The target is eL31, a protein of the large ribosomal subunit, from the archaeal group Thermoprotei.

Target sequence: MSEEGKITRSIHVIPLKRVYWGRRTNRADRAVRLIRKYVRRHFKEAEKIIIDPAVNEYVWSRSREKPPRRVIVEIRFDKEEKTAKVLLIRSSKAKIMSANSK

The starting binder, a 72-residue minibinder: QYPQIYEESVSSLDEAFDFAEEYILNNFRLPDGGYYFVFYDIKNDVYYEIHVKRLDEYSFELDVRIKPAEQQ

Predicted structure:
Amino acid sequence: MSEEGKITRSIHVIPLKRVYWGRRTNRADRAVRLIRKYVRRHFKEAEKIIIDPAVNEYVWSRSREKPPRRVIVEIRFDKEEKTAKVLLIRSSKAKIMSANSK
Amino acid sequence: QYPQIYEESVSSLDEAFDFAEEYILNNFRLPDGGYYFVFYDIKNDVYYEIHVKRLDEYSFELDVRIKPAEQQ
Repeated sequence: MSEEGKITRSIHVIPLKRVYWGRRTNRADRAVRLIRKYVRRHFKEAEKIIIDPAVNEYVWSRSREKPPRRVIVEIRFDKEEKTAKVLLIRSSKAKIMSANSK
Repeated sequence: QYPQIYEESVSSLDEAFDFAEEYILNNFRLPDGGYYFVFYDIKNDVYYEIHVKRLDEYSFELDVRIKPAEQQ
């Protein structure tokens, strides 16, 4: 019985605000690209990065030219497959950014 | 020694992670050191310890340790 996880899980708040510094028409695409770049930087052993469709839906569904300024994700890293899977955290409070009181 | 900050009963490991993640995100002022949650899985009769370590200002690593309940 394999009860032990070989997959690590971590929570990341990824800033996306700098996509607003470029062209409007592809901001959502560039936001997803920033997420991928973030994962490459923090998970250097990852050979494959899979971004769950829910993350894309979140980035695009509100406004293609107005992606969120940040996204909160769970990243599952499988050390054997060297694969990082990026999942949207769906807690209602996480999407309201209640943890940041700047 | 890291403190236990929460405990609850769950029906799966995914449910335990959902609770832990929700707690962390609603309490971003958590200590810089480590801490852990304990969940009892009523369906599988095991305990999950979910240990949390802050990686940096905006990220946390969660590590699960599964312990059998049979030894009580």

The site centers on an exposed strand of the target that includes Arg9, Ile11, His12 and Val13, with Ile72, Glu74 and Ile89 nearby. The binder's fourth strand pairs with it through backbone hydrogen bonds, and the binder's first helix lies against the neighboring side chains. Nothing here has been measured: every structure and every effect on binding is a computed prediction.

## Step 1: L62A

After L62A, the binder is predicted to show a large loss in affinity relative to the starting design. Binder Leu62, on the pairing strand, hydrogen-bonds through its backbone to target Arg9 and rests its side chain on Ile11. With alanine, no reliable binding pose emerges. Alanine offers the same backbone groups, so the missing hydrophobic bulk is the likely cause.

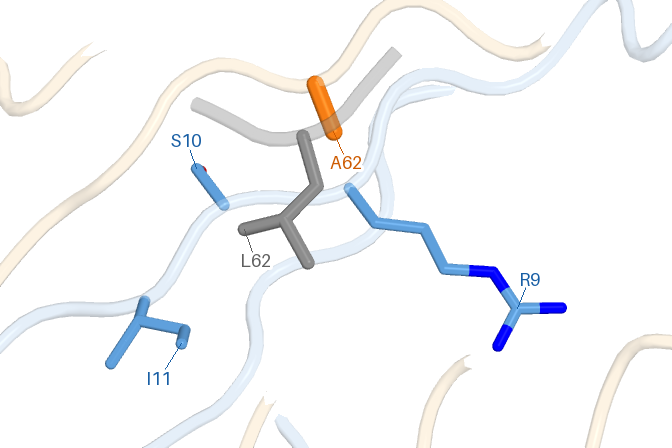
L62A laid onto the earlier design's pose, with the old side chain in gray, the new one in orange, and target Arg9, Ser10 and Ile11 in blue. Each close-up shows one of several predicted models, with close polar atoms joined by dashes; a bond that most other predictions lack is treated as absent in the text.

## Step 2: I24T

The I24T variant's affinity is estimated to be far lower than that of the starting design. Binder Ile24 reaches target Ile11 from the helix, and with threonine the complex cannot be modelled with confidence. Threonine is branched like isoleucine but smaller and polar, which probably suits this nonpolar contact poorly.

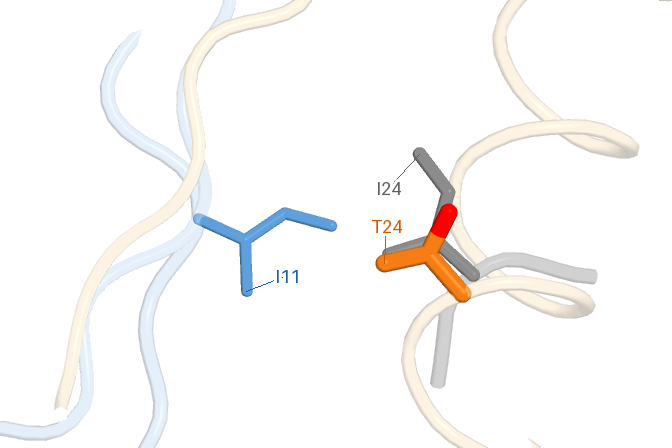
I24T beside target Ile11.

## Step 3: L25Y and L62V

Predicted binding after L25Y and L62V is much worse than that of the starting design. Binder Leu25 lies against target Ile72 and Ile89, and Leu62 against Ile11; the variant has no dependable placement. Tyrosine may crowd the first contact, or valine may fall short of the second, but the effects cannot be separated.

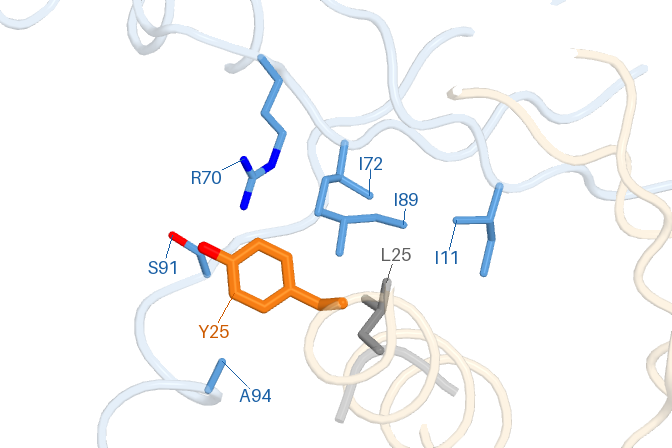
L25Y with target Ile11, Ile72, Ile89 and their neighbors.

## Step 4: E21W and L62R

For the variant with E21W and L62R, the predicted affinity declines steeply. Binder Glu21, on the helix, touches target Ile11 and sits close to the like-charged Glu74. Tryptophan removes that charge but adds a large ring, while arginine at 62 brings a positive charge to Ile11, near Arg9. Either could explain why no convincing complex forms.

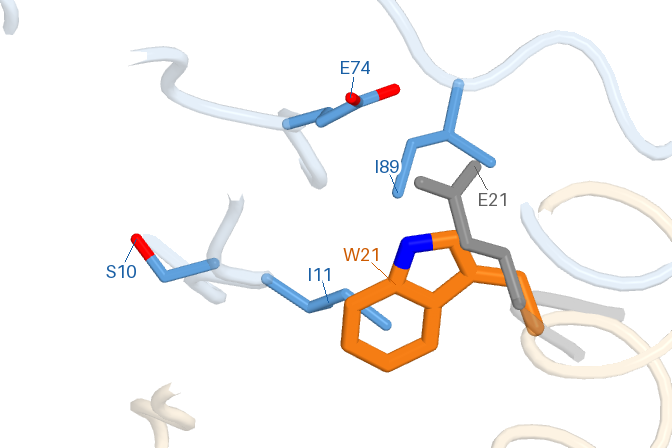
E21W laid onto the earlier design's pose, with target Ser10, Ile11, Glu74 and Ile89.

## Step 5: D14L

After D14L, the binder is expected to lose much of its affinity. Binder Asp14, on the helix, forms a salt bridge with target Arg9, and the leucine variant's position is left uncertain. Leucine can neither balance arginine's charge nor accept its hydrogen bonds, suggesting that this position needs a polar partner for Arg9.

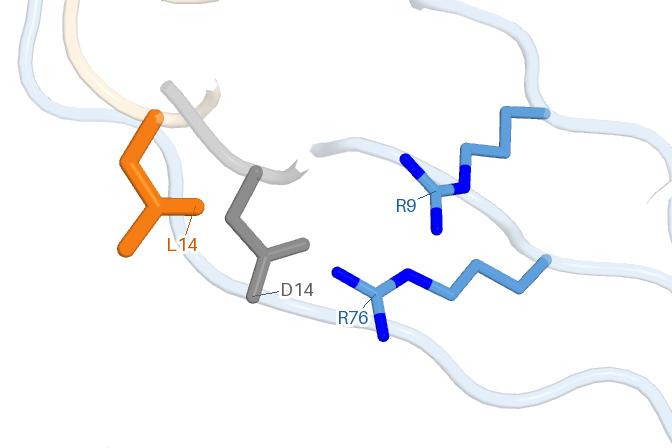
D14L with target Arg9 and Arg76.

## Step 6: V64A

The V64A variant's affinity is estimated to be higher than that of the starting design. Binder Val64, on the pairing strand, has no consistent target contact, whereas Ala64 forms a backbone hydrogen bond with target Ile7. The pose shifts: binder Leu13 and Phe17 reach Ile7, Glu61 meets Thr8, and Ile66 leaves Glu3.

The smaller side chain plausibly lets the target strand settle closer. V64A is carried forward in the best design so far.

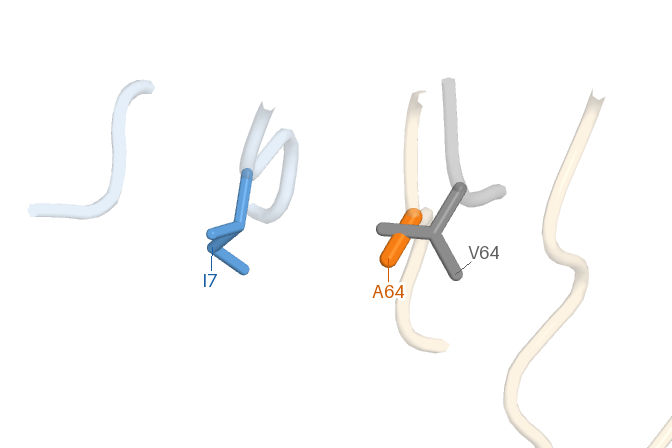
V64A beside target Ile7.

## Step 7: F28P and Y58N

Modelled binding after F28P and Y58N is on par with that of the best design so far. Both positions lie in binder loops. Phe28 has no stable target contact in the shifted pose, while Pro28 touches target Ile96. Asn58 keeps Tyr58's backbone hydrogen bond and packing with Val13, so a ring seems unnecessary for that contact. Neither mutation is kept.

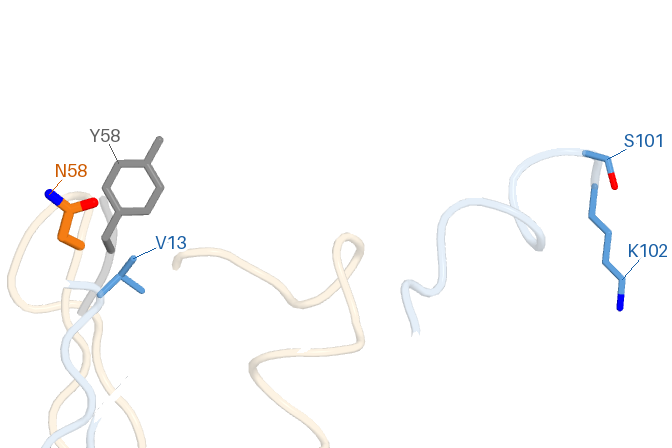
Y58N with target Val13, Ser101 and Lys102.

## Step 8: S59L

For the S59L variant, the computed affinity falls sharply. Binder Ser59, on the pairing strand, sits against target His12, and leucine leaves no trustworthy pose. The larger, nonpolar side chain may not fit beside the histidine while the backbones stay paired.

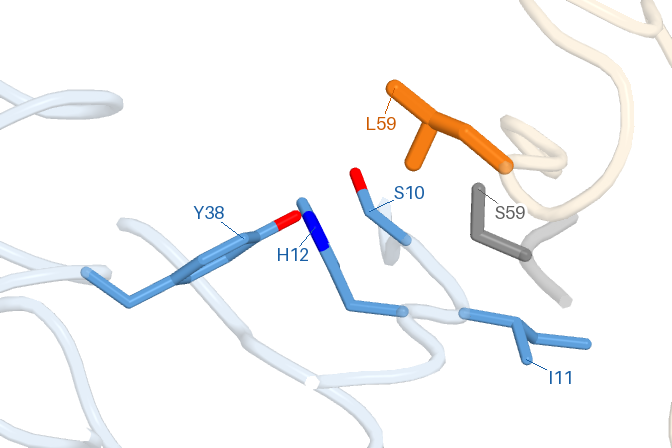
S59L with target Ser10, Ile11, His12 and Tyr38.

## Step 9: L13A

After L13A, the binder is predicted to show parity in affinity with the best design so far. Binder Leu13, on the helix, leans on target Ile7, which alanine only grazes. Binder Asp63 also loses its packing against Thr8. These contacts appear to be dispensable, but with nothing gained, Leu13 stays.

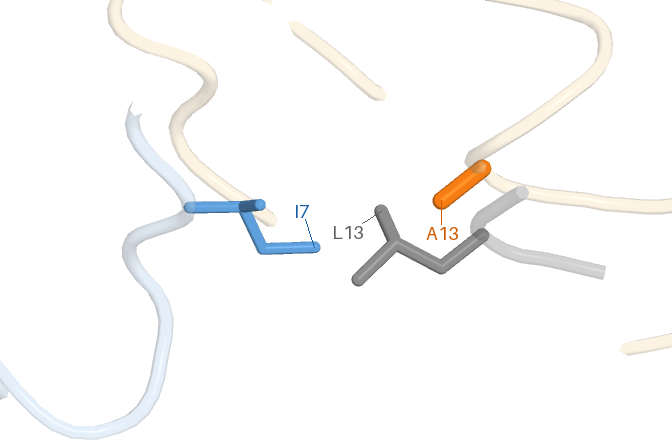
L13A beside target Ile7.

## Step 10: Y58F and R65Y

With Y58F and R65Y, affinity is estimated to be higher than that of the best design so far. Binder Phe58 holds target Val13 just as tyrosine does. On the strand, binder Arg65 sits near the like-charged target Lys6, whereas Tyr65 packs against that lysine. Binder Asp63 gains a salt bridge to Lys6, though it stops packing against Thr8.

Relief of charge repulsion is a plausible explanation, although neither mutation is tested alone. Both are carried forward.

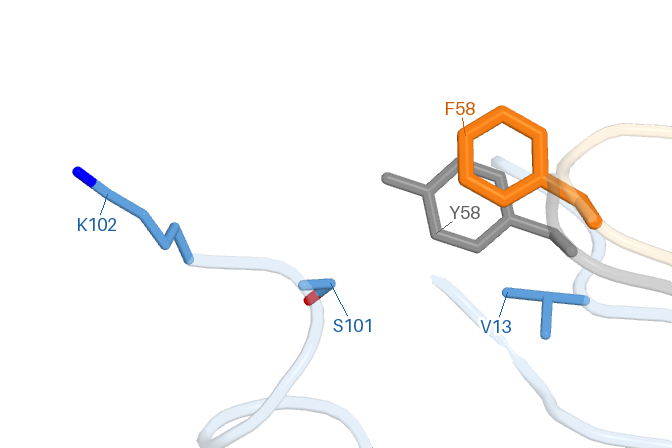
Y58F with target Val13, Ser101 and Lys102.

## Step 11: F17D and N26Q

Predicted binding after F17D and N26Q is far worse than that of the best design so far. On the binder helix, Phe17 covers target Ile7 and Arg9, and Asn26 touches Ile96. The variant cannot be placed reliably. Trading a broad ring for a small charged group is the more drastic change and the likelier cause, but glutamine may contribute.

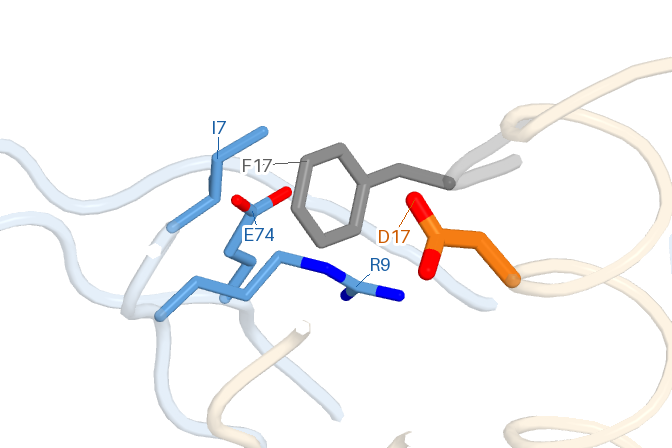
F17D with target Ile7, Arg9 and Glu74.

## Step 12: S59D and D63H

For the variant with S59D and D63H, the expected affinity drops heavily. Binder Ser59 adjoins target His12, while Asp63 forms a salt bridge with Lys6 and a hydrogen bond with Thr8. No well-defined complex remains. Histidine gives up the negative charge facing Lys6, and aspartate may fit poorly beside His12; either or both could be responsible.

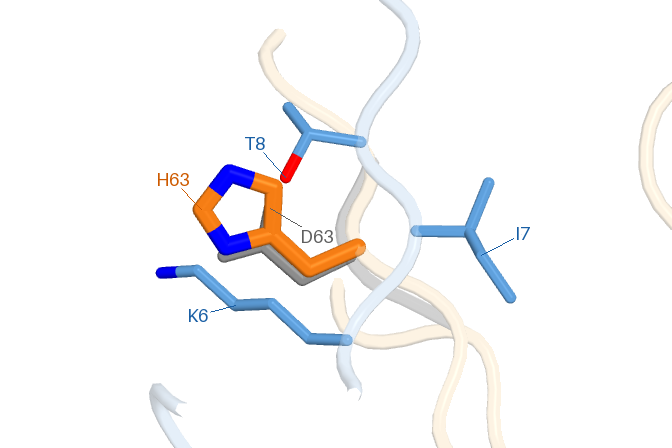
D63H laid onto the earlier design's pose, with target Lys6, Ile7 and Thr8.

## Step 13: N26D and S59T

After N26D and S59T, the binder's predicted affinity matches that of the best design so far. Binder position 26 exchanges its contact with target Ile96 for a salt bridge with Lys93, and Thr59 meets His12 as serine does. Binder Leu25 also gains contact with Ala94, and Phe60 with Ile11.

Small, neutral threonine seems acceptable at 59, but the added contacts bring no clear benefit. Neither mutation is kept.

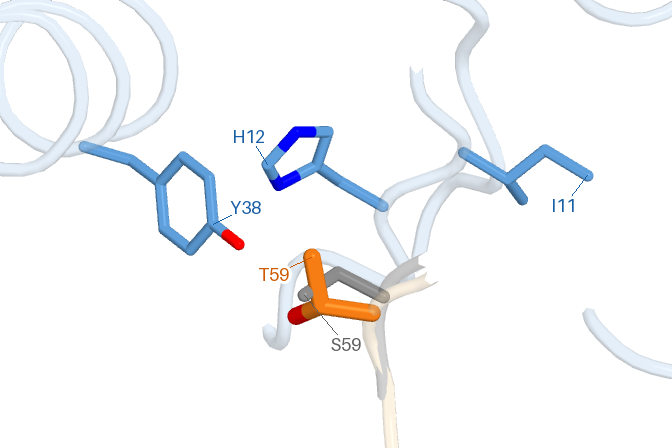
S59T with target Ile11, His12 and Tyr38.

## Step 14: D63N and A64V

With D63N and A64V, affinity is estimated to be much lower than that of the best design so far. Binder Asn63 still touches target Lys6 and hydrogen-bonds to Thr8, but the salt bridge is gone. Val64 retains the backbone bond to Ile7 this time, so valine does not strictly prevent it.

On the helix, binder Leu13, Glu21 and Leu25 lose contact with target Ile7, Glu74 and Met97, respectively. Both the lost charge and the reversal of step 6 may matter.

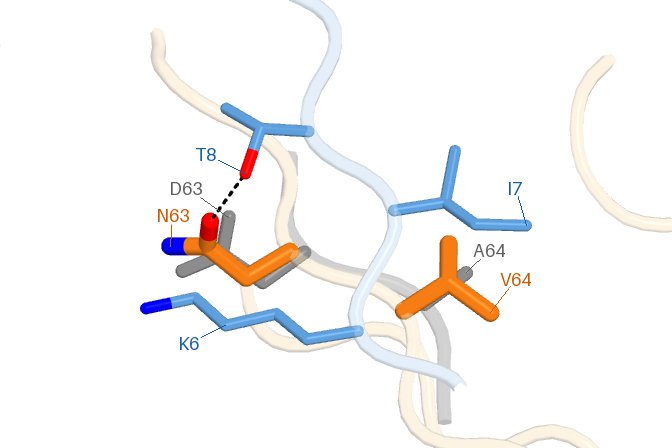
D63N and A64V with target Lys6, Ile7 and Thr8.

## Step 15: D14N and E21V

Computed binding after D14N and E21V is worse than that of the best design so far. At binder position 14, the salt bridge to target Arg9 becomes a hydrogen bond. Val21 touches Ile11 and Ile89 and removes the like charge near Glu74, while binder Ile66 loses Ile7. Any relief of repulsion is apparently outweighed, perhaps by the weaker pairing with Arg9.

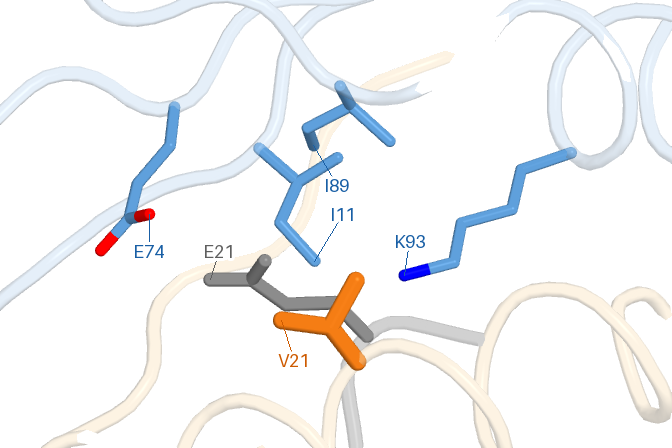
E21V with target Ile11, Glu74, Ile89 and Lys93.

## Step 16: A64L

For the A64L variant, the predicted affinity declines greatly. Binder Ala64's backbone bond to target Ile7 disappears, and leucine makes no lasting contact in its place. Binder Glu61 loses Thr8, and Asp63 loses both its packing and its salt bridge with Lys6. Together with the valine results, this suggests that bulk at 64 disturbs the fit at this end of the strand.

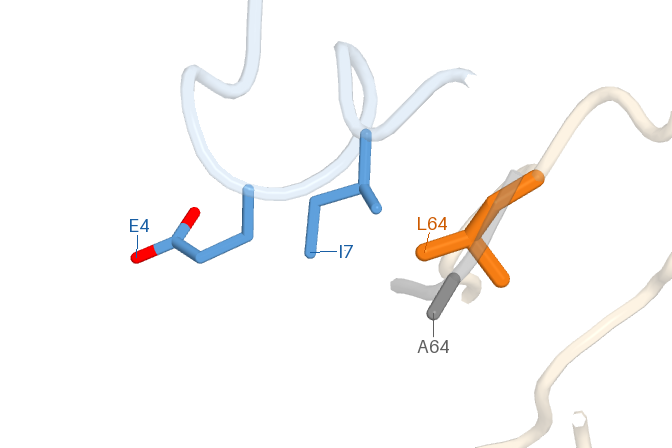
A64L with target Glu4 and Ile7.

## Step 17: F28P and F60W

After F28P and F60W, the binder is predicted to show a gain in affinity over the best design so far. Binder Phe60, on the strand, contributes a backbone hydrogen bond to target Ile11. Trp60 keeps it and also spreads over Ile11 and Val13. In the loop, Phe28 by now touches target Met97 and Asn100, contacts that proline gives up.

The larger ring's hydrophobic coverage is the likely benefit, especially as F28P is part of a neutral pair in step 7, but F60W is not tested alone. Both mutations are carried forward.

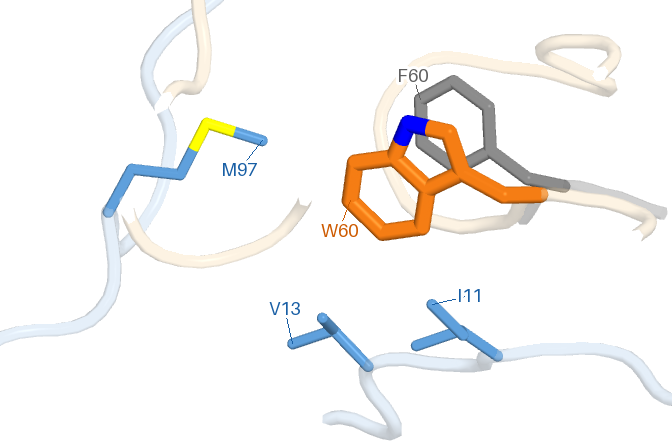
F60W with target Ile11, Val13 and Met97.

## Step 18: E21M and L62F

With E21M and L62F, affinity is estimated to be lower than that of the best design so far. Binder Met21 removes the like charge near target Glu74, keeps contact with it and Ile11, and trades Ile89 for Arg9. Phe62 preserves leucine's backbone bond to Arg9 and its contact with Ile11, but binder Ile24 no longer reaches Ile11. The new side chains may crowd it out, though the contacts do not show which is responsible.

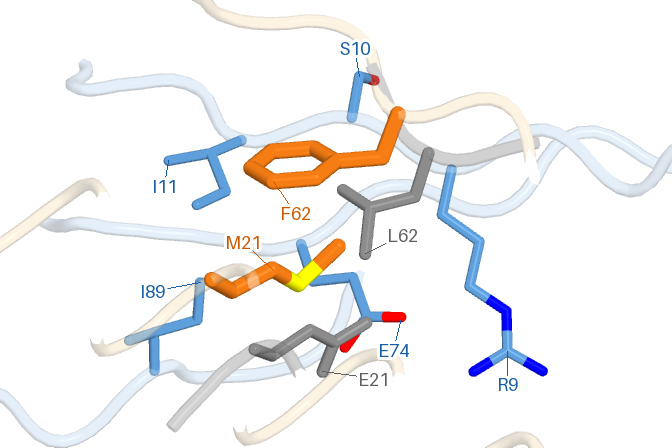
E21M and L62F with target Arg9, Ser10, Ile11, Glu74 and Ile89.

## What the target wants from a binder

The best design overall comes from step 17 and carries F28P, Y58F, F60W, V64A and R65Y. Its interface is modelled with confidence, and its predicted binding is far better than that of the starting design.

Final sequence: QYPQIYEESVSSLDEAFDFAEEYILNNPRLPDGGYYFVFYDIKNDVYYEIHVKRLDEFSWELDAYIKPAEQQ

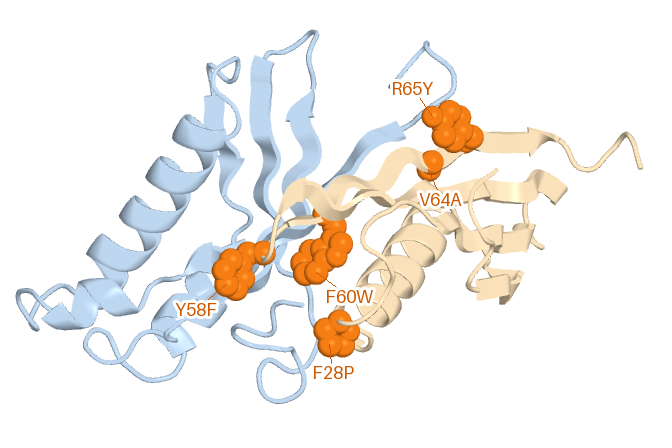
The whole final complex, with the target in pale blue, the binder in pale orange, and side chains that differ from the start as orange spheres.

The predictions favor an extended backbone pairing, in which binder positions 58, 60, 62 and 64 bond to target Val13, Ile11, Arg9 and Ile7. Alanine suits position 64 better than valine or leucine, and small, neutral serine or threonine suits position 59, beside target His12.

They also favor hydrophobic cover around target Ile11, supplied by binder Ile24, Leu25, Trp60 and Leu62, with Phe17 over target Ile7 and Arg9. Every variant that replaces Leu62 fares worse, though only alanine is tested alone. Binder positions 13, 26, 28 and 58 appear more tolerant.

Among the charges, the predictions favor binder Asp14 facing target Arg9 and Asp63 facing Lys6, with neutral Tyr65 alongside. Binder Glu21 remains near target Glu74 despite their like charges, as no paired mutation that removes it helps. The changes to avoid appear to be adding bulk at 59 or 64, shrinking or making polar the side chains around Ile11, and giving up either salt bridge.